# Fitting a nanobody to the loops of a NUDIX hydrolase

This site on a NUDIX hydrolase from Actinomycetes posed a problem of mixed chemistry. Much of it lay in loops, where nonpolar side chains shared the surface with charged groups and exposed backbone. A binder had to cover the greasy parts while compensating any polar group that it took away from water.

Target sequence: MSDERLIATVPAAPWLPHGSHAEAWAGHECLVPDPCIIVRLLLVRHTTRGVEFFCVPTPRGLDLPSLPLSAGSAGVSTTEGVSSLASKTLGRADIEHRCVGYIRNVVPEGDADYPHPKPWAHVPVFVPTKGTEPVCEGSWVSLDDARPELQGRHWLPIVEHHLSTFATR

Starting nanobody (VHH, 119 residues): EVQLVESGGGVVQPGGSLRLSCAASGFILSDEVNYWYRQAAGIERELIASINSLDLTAYVDSVKGRFTISRDNSENTMYLQMNSLRAEDTGLYYCATIIYDGDYSKVVWGQGTLVTVSS

Modelled complex:
């Protein structure tokens, strides 16, 4: 039973064509949206200092583990993409994952140079349903320590939403 | 500064084979999602094959079993092996890459290489 809701909007998102925007959706268990162009993993661990999540280095700085899917291709499903990303990140592809949010890119214009589906293209965030450790290189970061560096990441509200389920009031 | 250059097109008889090459410069091909497209005269450019950074491949039905996409990471080059060619395969073949940086993307197109399957 899905429970996602819109938690943020990015008007005039700079990664999108003019006249477009992005939306961040989050919930405890989201329906996996269609179509998807990238999949991301959110790995969480508990420490004595609080909750941390796993990031990997990219040229644009730290990001969640991610895998672009084939744009417009019918041959690579979101399920295949999550399985492949889990194999790379966790060393195993046999763990079930739950969608806890997604970015929806909303591109209504028929721009021939835009390579992703229109009017919608999605980037879901998945969590593994069992505890596991990454096998790839990366960094465990707390939200408080990482926020200045990650504040510009449009997926950060989804992480914040998910991590809020671990905080005591 | 990023560039893709196709080569290997030519004239071939039906049933014949060709291997197209796509050399990349200014970026690492294996970090991205790479594509072959084709365009017949008067028709929109058609995606025919893709390979991603984890070597997952996909093909449209019309080329499955006849065409193979591959990549040589040491040469920063991808290939399209085309077998059992048919007249309907005639067209301009383009390589393309979508370069991702988070949700940012940029499409790089090659200039195209002509394949003619003479009947």
């Amino acid at each position: 039973m899905s429970d996602e809701r819109l938690i943020a909007t990015v008007p005039a998102a700079p990664w999108l064509p003019h006249g477009s925007h992005a939306e961040a959706w989050a919930g405890h268990e989201c329906l996996v949206p269609d179509p998807c162009i990238i999949v991301r993993l959110l790995l969480v661990r508990h420490t004595t200092r609080g909750v941390e999540f796993f990031c990997v280095p990219t040229p644009r700085g730290l990001d969640l583990p991610s895998l672009p899917l084939s744009a417009g291709s019918a041959g690579v499903s979101t399920t295949e993409g999550v399985s492949s990303l889990a194999s790379k990140t966790l060393g195993r592809a046999d763990i079930e994952h739950r969608c806890v949010g997604y970015i929806r890119n909303v591109v209504p214009e028929g721009d021939a140079d835009y390579p992703h589906p229109k009017p919608w293209a999605h980037v879901p965030v998945f969590v593994p349903t069992k505890g596991t450790e990454p096998v790839c290189e990366g960094s465990w970061v707390s939200l408080d320590d990482a926020r200045p560096e990650l504040q510009g990441r449009h997926w950060l509200p989804i992480v914040e939403h998910h991590l809020s389920t671990f905080a005591t009031r | 500064e990023v560039q893709l250059v196709e080569s290997g097109g030519g004239v071939v008889q039906p049933g014949g084979s060709l291997r197209l090459s796509c050399a990349a410069s200014g970026f690492i091909l294996s970090d991205e999602v790479n594509y072959w497209y084709r365009q017949a005269a008067g028709i929109e450019r058609e995606l025919i094959a893709s390979i991603n950074s984890l070597d997952l491949t996909a093909y449209v039905d019309s080329v499955k079993g006849r065409f193979t996409i591959s990549r040589d990471n040491s040469e920063n080059t991808m290939y399209l092996q085309m077998n059992s060619l048919r007249a309907e395969d005639t067209g301009l073949y383009y390589c393309a890459t979508i370069i991702y940086d988070g949700d940012y993307s940029k499409v790089v197109w090659g200039q195209g290489t002509l394949v003619t399957v003479s009947s």

All structures and verdicts on binding here were predictions from a computed interface, and none was measured. Residues are numbered sequentially along each chain, without an antibody numbering scheme. Each variant was made from, and compared with, the best design so far, called the reference.

## Tyr104Asp

Tyr104Asp, in CDR3, made the nanobody far less likely to bind, by the model. The tyrosine had rested against the target's Pro14, Trp15 and Arg60, whereas the aspartate variant could not be placed reliably. A short carboxylate was probably a poor substitute for a broad ring, even with an arginine nearby.

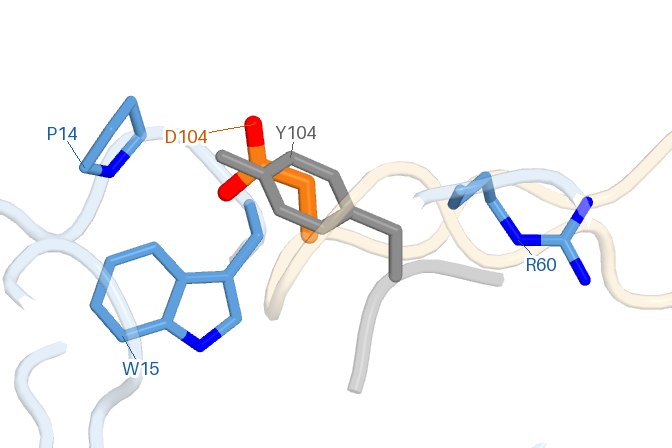
Tyr104Asp, with the old side chain in gray, the new one in orange, and target residues Pro14, Trp15 and Arg60 in blue. The close-ups each come from a single predicted structure, whose polar contacts are dashed; the description keeps to bonds found in a majority of the models.

## Tyr100Val

The CDR3 mutation Tyr100Val was far inferior by the score. The original ring had touched Ile38, Pro68 and His116 of the target, and no dependable binding geometry emerged without it. Valine, although hydrophobic, may have been too short to span those residues.

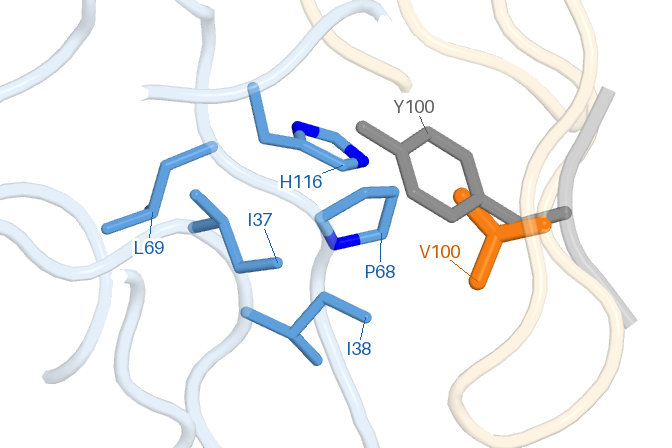
Tyr100Val beside target residues Ile38, Pro68 and His116.

## Leu54Tyr

Leu54Tyr, in CDR2, was expected to reduce affinity sharply. Leucine had lain against the target's Leu67, Ser84 and Lys88. The variant's placement was uncertain, so crowding by the larger ring was only a plausible explanation.

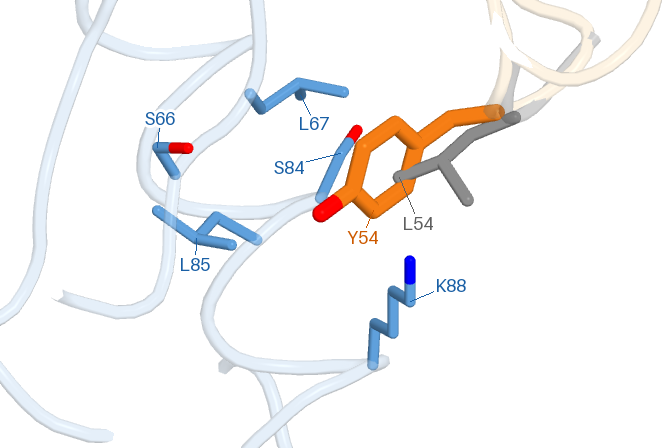
Leu54Tyr laid onto the reference's pose, near target residues Leu67, Ser84 and Lys88.

## Ser50Asn + Tyr104Asn

By the score, Ser50Asn + Tyr104Asn was far inferior to the reference. Ser50 in CDR2 had formed a hydrogen bond with the target's Ser70, while the binder's Tyr104 had covered the target's Pro14, Trp15 and Arg60. The double mutant gave no trustworthy complex, and the two effects could not be separated.

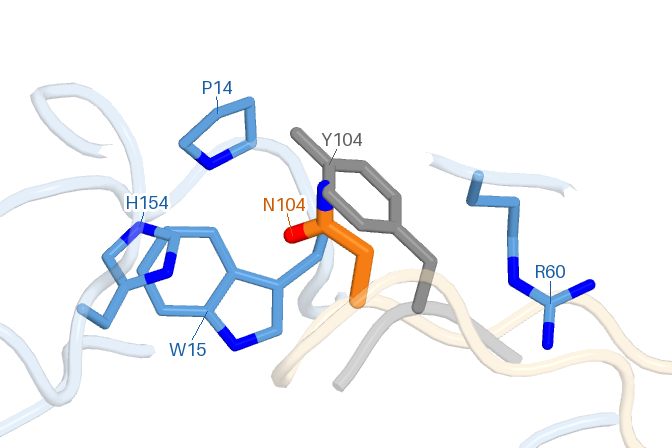
Tyr104Asn with target residues Pro14, Trp15, Arg60 and His154.

## Leu54Ala

Leu54Ala was superior by the score and became the reference. Alanine kept the contact with the target's Leu67 but gave up Ser84 and Lys88. Elsewhere in CDR2, Asn52 gained a hydrogen bond to the target backbone at Pro68, and the binder's Ala58 met the target's Val76. A smaller side chain may have let the loop settle closer, which would also fit the result with tyrosine.

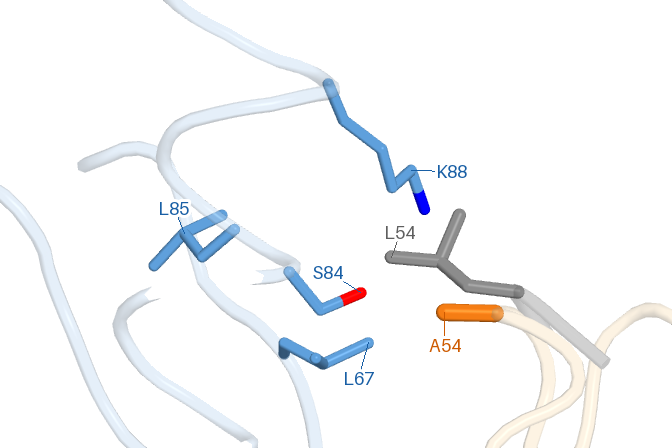
Leu54Ala facing target residues Leu67, Ser84 and Lys88.

## Asp103Ser

A large drop in affinity was predicted for Asp103Ser. This CDR3 aspartate had made a salt bridge with the target's Arg40 and a hydrogen bond with its His154, while nestling against that histidine and Trp15. With serine, the model found no convincing arrangement. Serine can form hydrogen bonds, but it presumably lacked the charge and reach for this network.

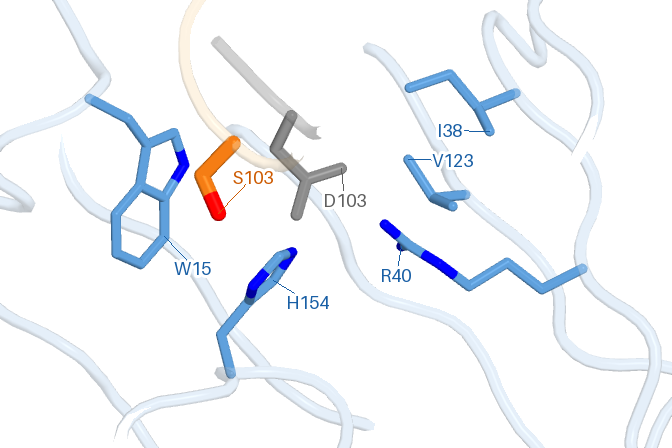
Asp103Ser among target residues Trp15, Arg40 and His154.

## Tyr100Phe

With Tyr100Phe, the nanobody was more likely to bind, by the model, and the mutation was carried forward alongside Ala54. Phenylalanine touched the same target residues as tyrosine: Ile38, Pro68 and His116. Val33 in CDR1 also picked up the target's Leu69. Since only the hydroxyl had been removed, this partly nonpolar spot seemed to prefer a bare ring, perhaps because burying an unpartnered polar group is costly.

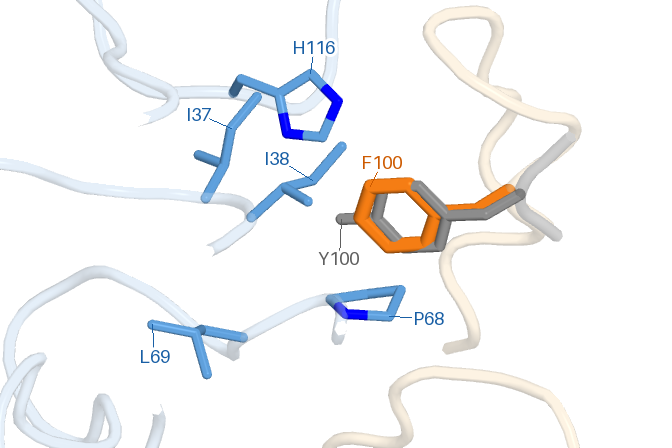
Tyr100Phe next to target residues Ile38, Pro68, Leu69 and His116.

## Tyr104Asp with Ala54 and Phe100 in place

Repeated on the updated reference, Tyr104Asp was far inferior by the score. This time the contacts could be read: aspartate still touched the target's Trp15 but had lost Pro14 and Arg60. It formed no salt bridge in exchange, supporting the idea that the ring's coverage mattered.

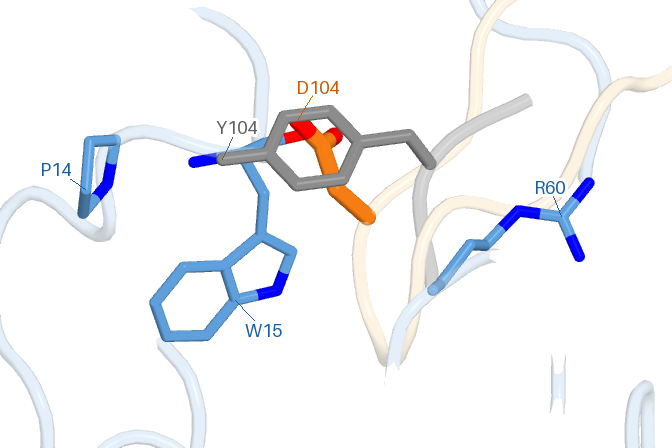
Tyr104Asp alongside target residues Pro14, Trp15 and Arg60.

## Leu56Asn + Asp103Lys

Leu56Asn + Asp103Lys left the binder much less likely to bind, by the model. Leu56 in CDR2 had leaned on the target's Val76 and its helical residues Glu80 and Ser84, and the binder's Asp103 had paired with the target's Arg40. No reliable complex was obtained. Putting a positive charge near that arginine and making a greasy side chain polar could each have hurt.

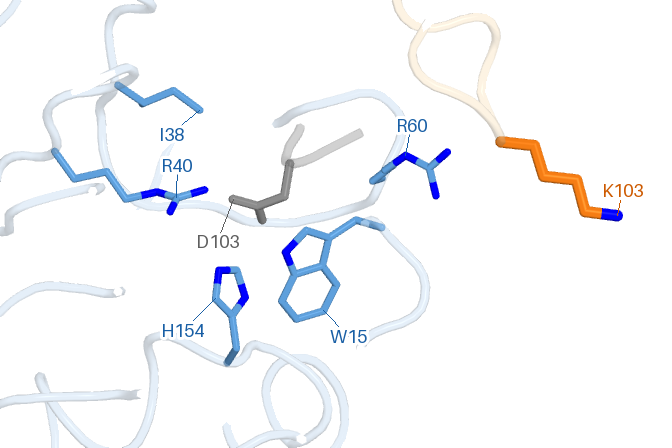
Asp103Lys laid onto the reference's pose, with target residues Trp15, Arg40, Arg60 and His154.

## Ile98Val

Ile98Val, in CDR3, was expected to enhance affinity and joined the reference. Isoleucine had contacted the target's Pro115 and His116, while valine, one carbon smaller, touched only Pro115. The binder's Tyr35 also recovered a hydrogen bond to the target backbone at Ala71, seen earlier in the starting design. Trimming the side chain may have eased the fit of its neighbors.

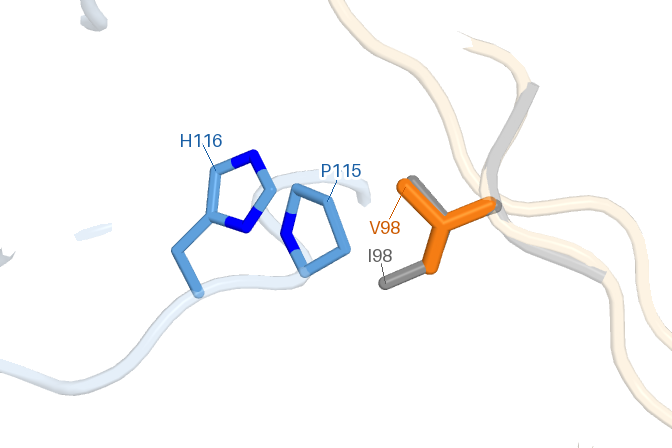
Ile98Val opposite target residues Pro115 and His116.

## Ser53Ile

The model judged Ser53Ile far less likely to bind. This CDR2 serine had only grazed Leu67 and Pro68 on a target strand, and the isoleucine variant had no well-defined position on the target. Such light contacts did not explain the loss, though there may have been no room for a branched side chain.

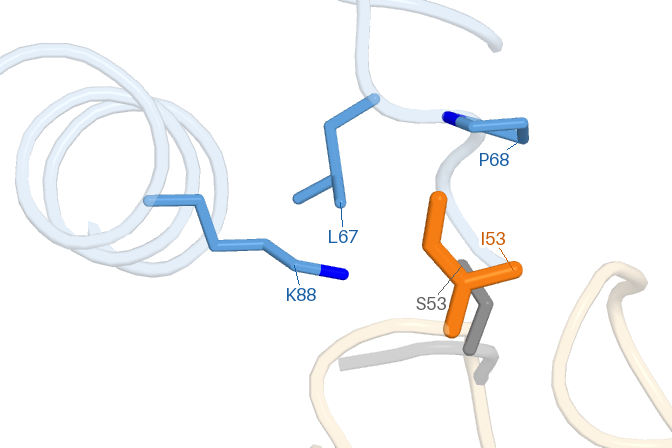
Ser53Ile near target residues Leu67, Pro68 and Lys88.

## Phe100Leu

Phe100Leu proved far inferior by the score. Leucine retained the target's Ile38 and Pro68 but no longer reached His116, and the binder's framework residue Leu47 lost its backbone hydrogen bond to the target's Ser73. As with valine, hydrophobicity alone apparently could not replace the length and flat face of a ring.

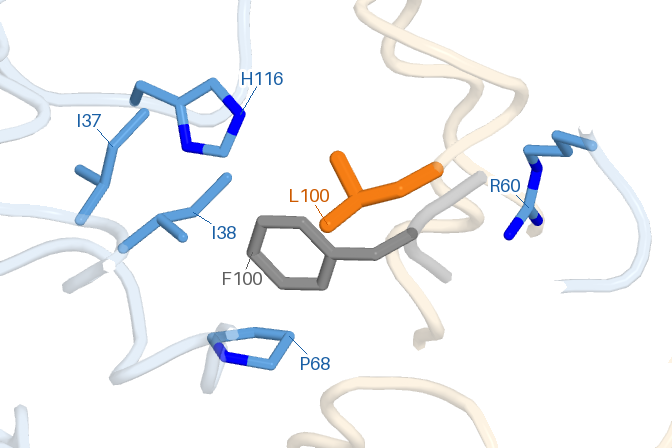
Phe100Leu with target residues Ile38, Pro68 and His116.

## Tyr35Phe + Tyr104Leu

Together, Tyr35Phe + Tyr104Leu were expected to reduce affinity greatly. Phe35 in CDR1 stayed against the target's Ser70 but, lacking a hydroxyl, lost the bond to the Ala71 backbone. Of the tyrosine's target partners, the binder's Leu104 kept only Trp15. In the framework, Leu47 lost the target's Gly72 and Ser73, and Val60 also parted from that serine. Both mutations removed interactions, so neither could take the blame alone.

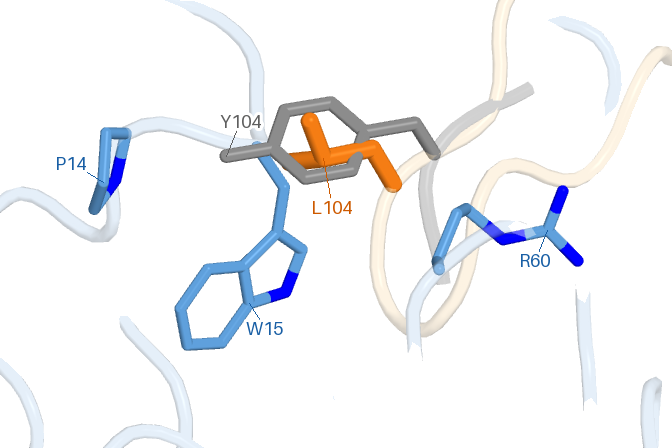
Tyr104Leu beside target residues Pro14, Trp15 and Arg60.

## Leu56Tyr + Phe100Tyr

The pair Leu56Tyr + Phe100Tyr was far inferior by the score. The leucine had covered the target's Val76, Glu80 and Ser84, and the phenylalanine its Ile38, Pro68 and His116, but the new complex was too uncertain to interpret. Restoring the hydroxyl reversed an earlier gain. Because previous references had tolerated Tyr100, bulk at position 56 may have added to the damage, although it was never tested alone.

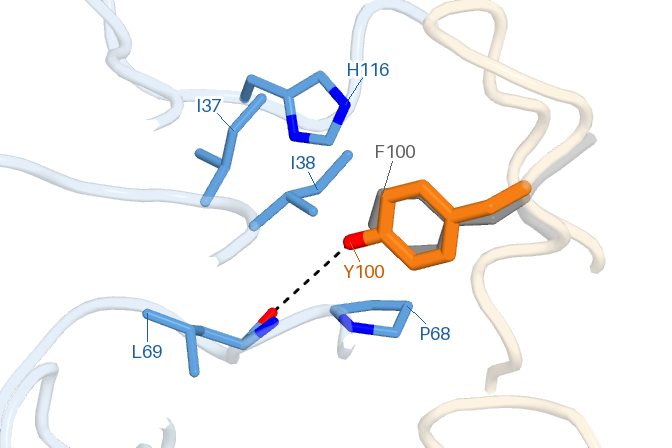
Phe100Tyr among target residues Ile38, Pro68 and His116.

## Tyr35Arg + Lys106Thr

Tyr35Arg + Lys106Thr was more likely to bind, by the model, and both mutations were kept. Arg35 preserved the hydrogen bond to the target's Ala71 backbone and added others to its Ser70 and its Pro115 backbone. Framework Trp109 gained a hydrogen bond to the target's Asp113, while the binder's Val33 and Leu47 lost contact with the target's Leu69 and Gly72, respectively.

Arginine's long reach and multiple donors suit exposed loop carbonyls, and neither lysine nor threonine at CDR3 position 106 touched the target consistently. The visible changes thus centered on Arg35, but no variant separated the two contributions.

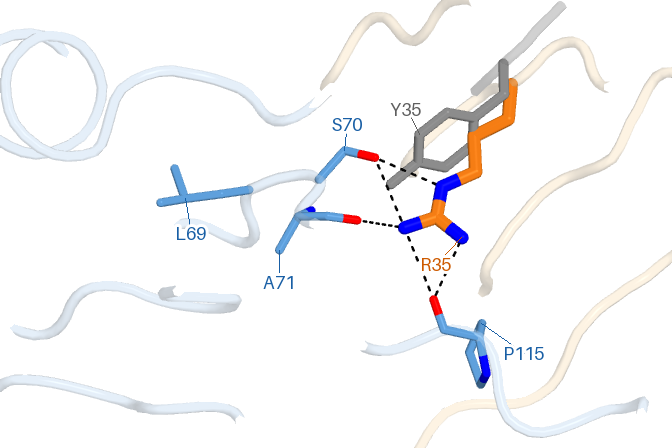
Tyr35Arg facing target residues Ser70, Ala71 and Pro115.

## Tyr104Glu

Tyr104Glu was expected to reduce affinity, so the reference stood. Glutamate touched the target's Trp15 and formed a salt bridge with Arg60, but lacked the ring's packing against Pro14 and Arg60. The binder's Val60 gained contact with the target's Ala74, while its Arg35 lost the bond to the target's Ala71. The penalty was milder than with aspartate, possibly because the longer acid reached the arginine, though the references differed.

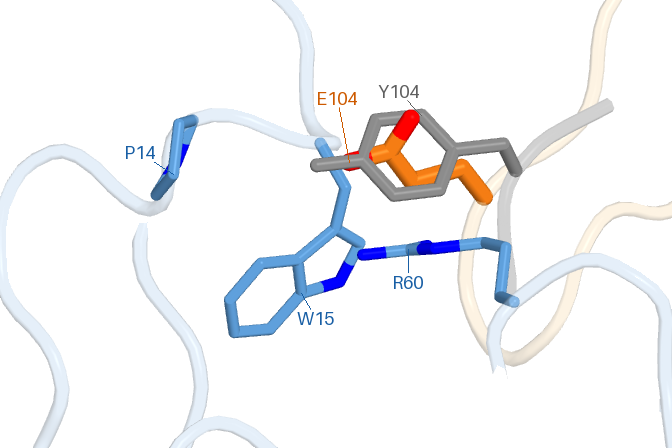
Tyr104Glu next to target residues Pro14, Trp15 and Arg60.

## The resulting design

The best design carried Tyr35Arg + Leu54Ala + Ile98Val + Tyr100Phe + Lys106Thr. It was far superior to the start by the score, and its interface was predicted with confidence.

Final sequence: EVQLVESGGGVVQPGGSLRLSCAASGFILSDEVNRWYRQAAGIERELIASINSADLTAYVDSVKGRFTISRDNSENTMYLQMNSLRAEDTGLYYCATVIFDGDYSTVVWGQGTLVTVSS

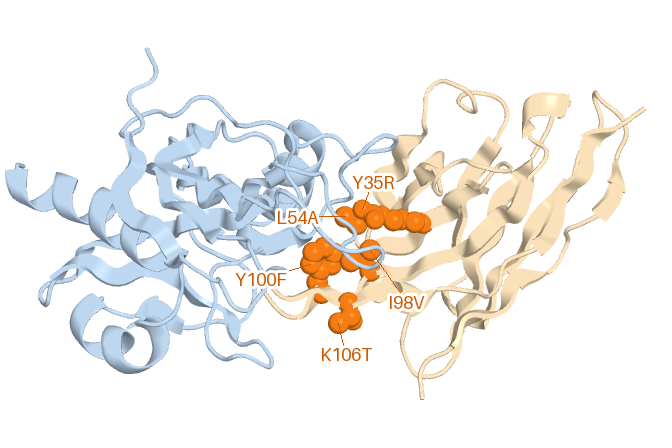
The whole final complex, with the target in pale blue, the binder in pale orange, and side chains that differ from the start as orange spheres.

## What this target wanted from a binder

The predictions favored a CDR3 built around two rings and an acid. Phe100 spanned the target's Ile38, Pro68 and His116, Tyr104 covered its Pro14, Trp15 and Arg60, and Asp103 engaged its Arg40 and His154. The binder's Asp101 and Ser105 added polar links to the target's Arg60 and His116, respectively, but were never varied.

Around that core, the model preferred compact side chains, with alanine at binder position 54 and valine at 98. The top design met the target's Ser70 loop with hydrogen bonds from Arg35, introduced together with Thr106, and from Ser50. It also retained Leu56 against the target's Val76, though that leucine was changed only in double mutants.

The predictions argued against bulk at binder positions 53 and 54, aliphatic replacements at 100, loss of the negative charge at 103, and giving up the ring at 104, even in exchange for a salt bridge.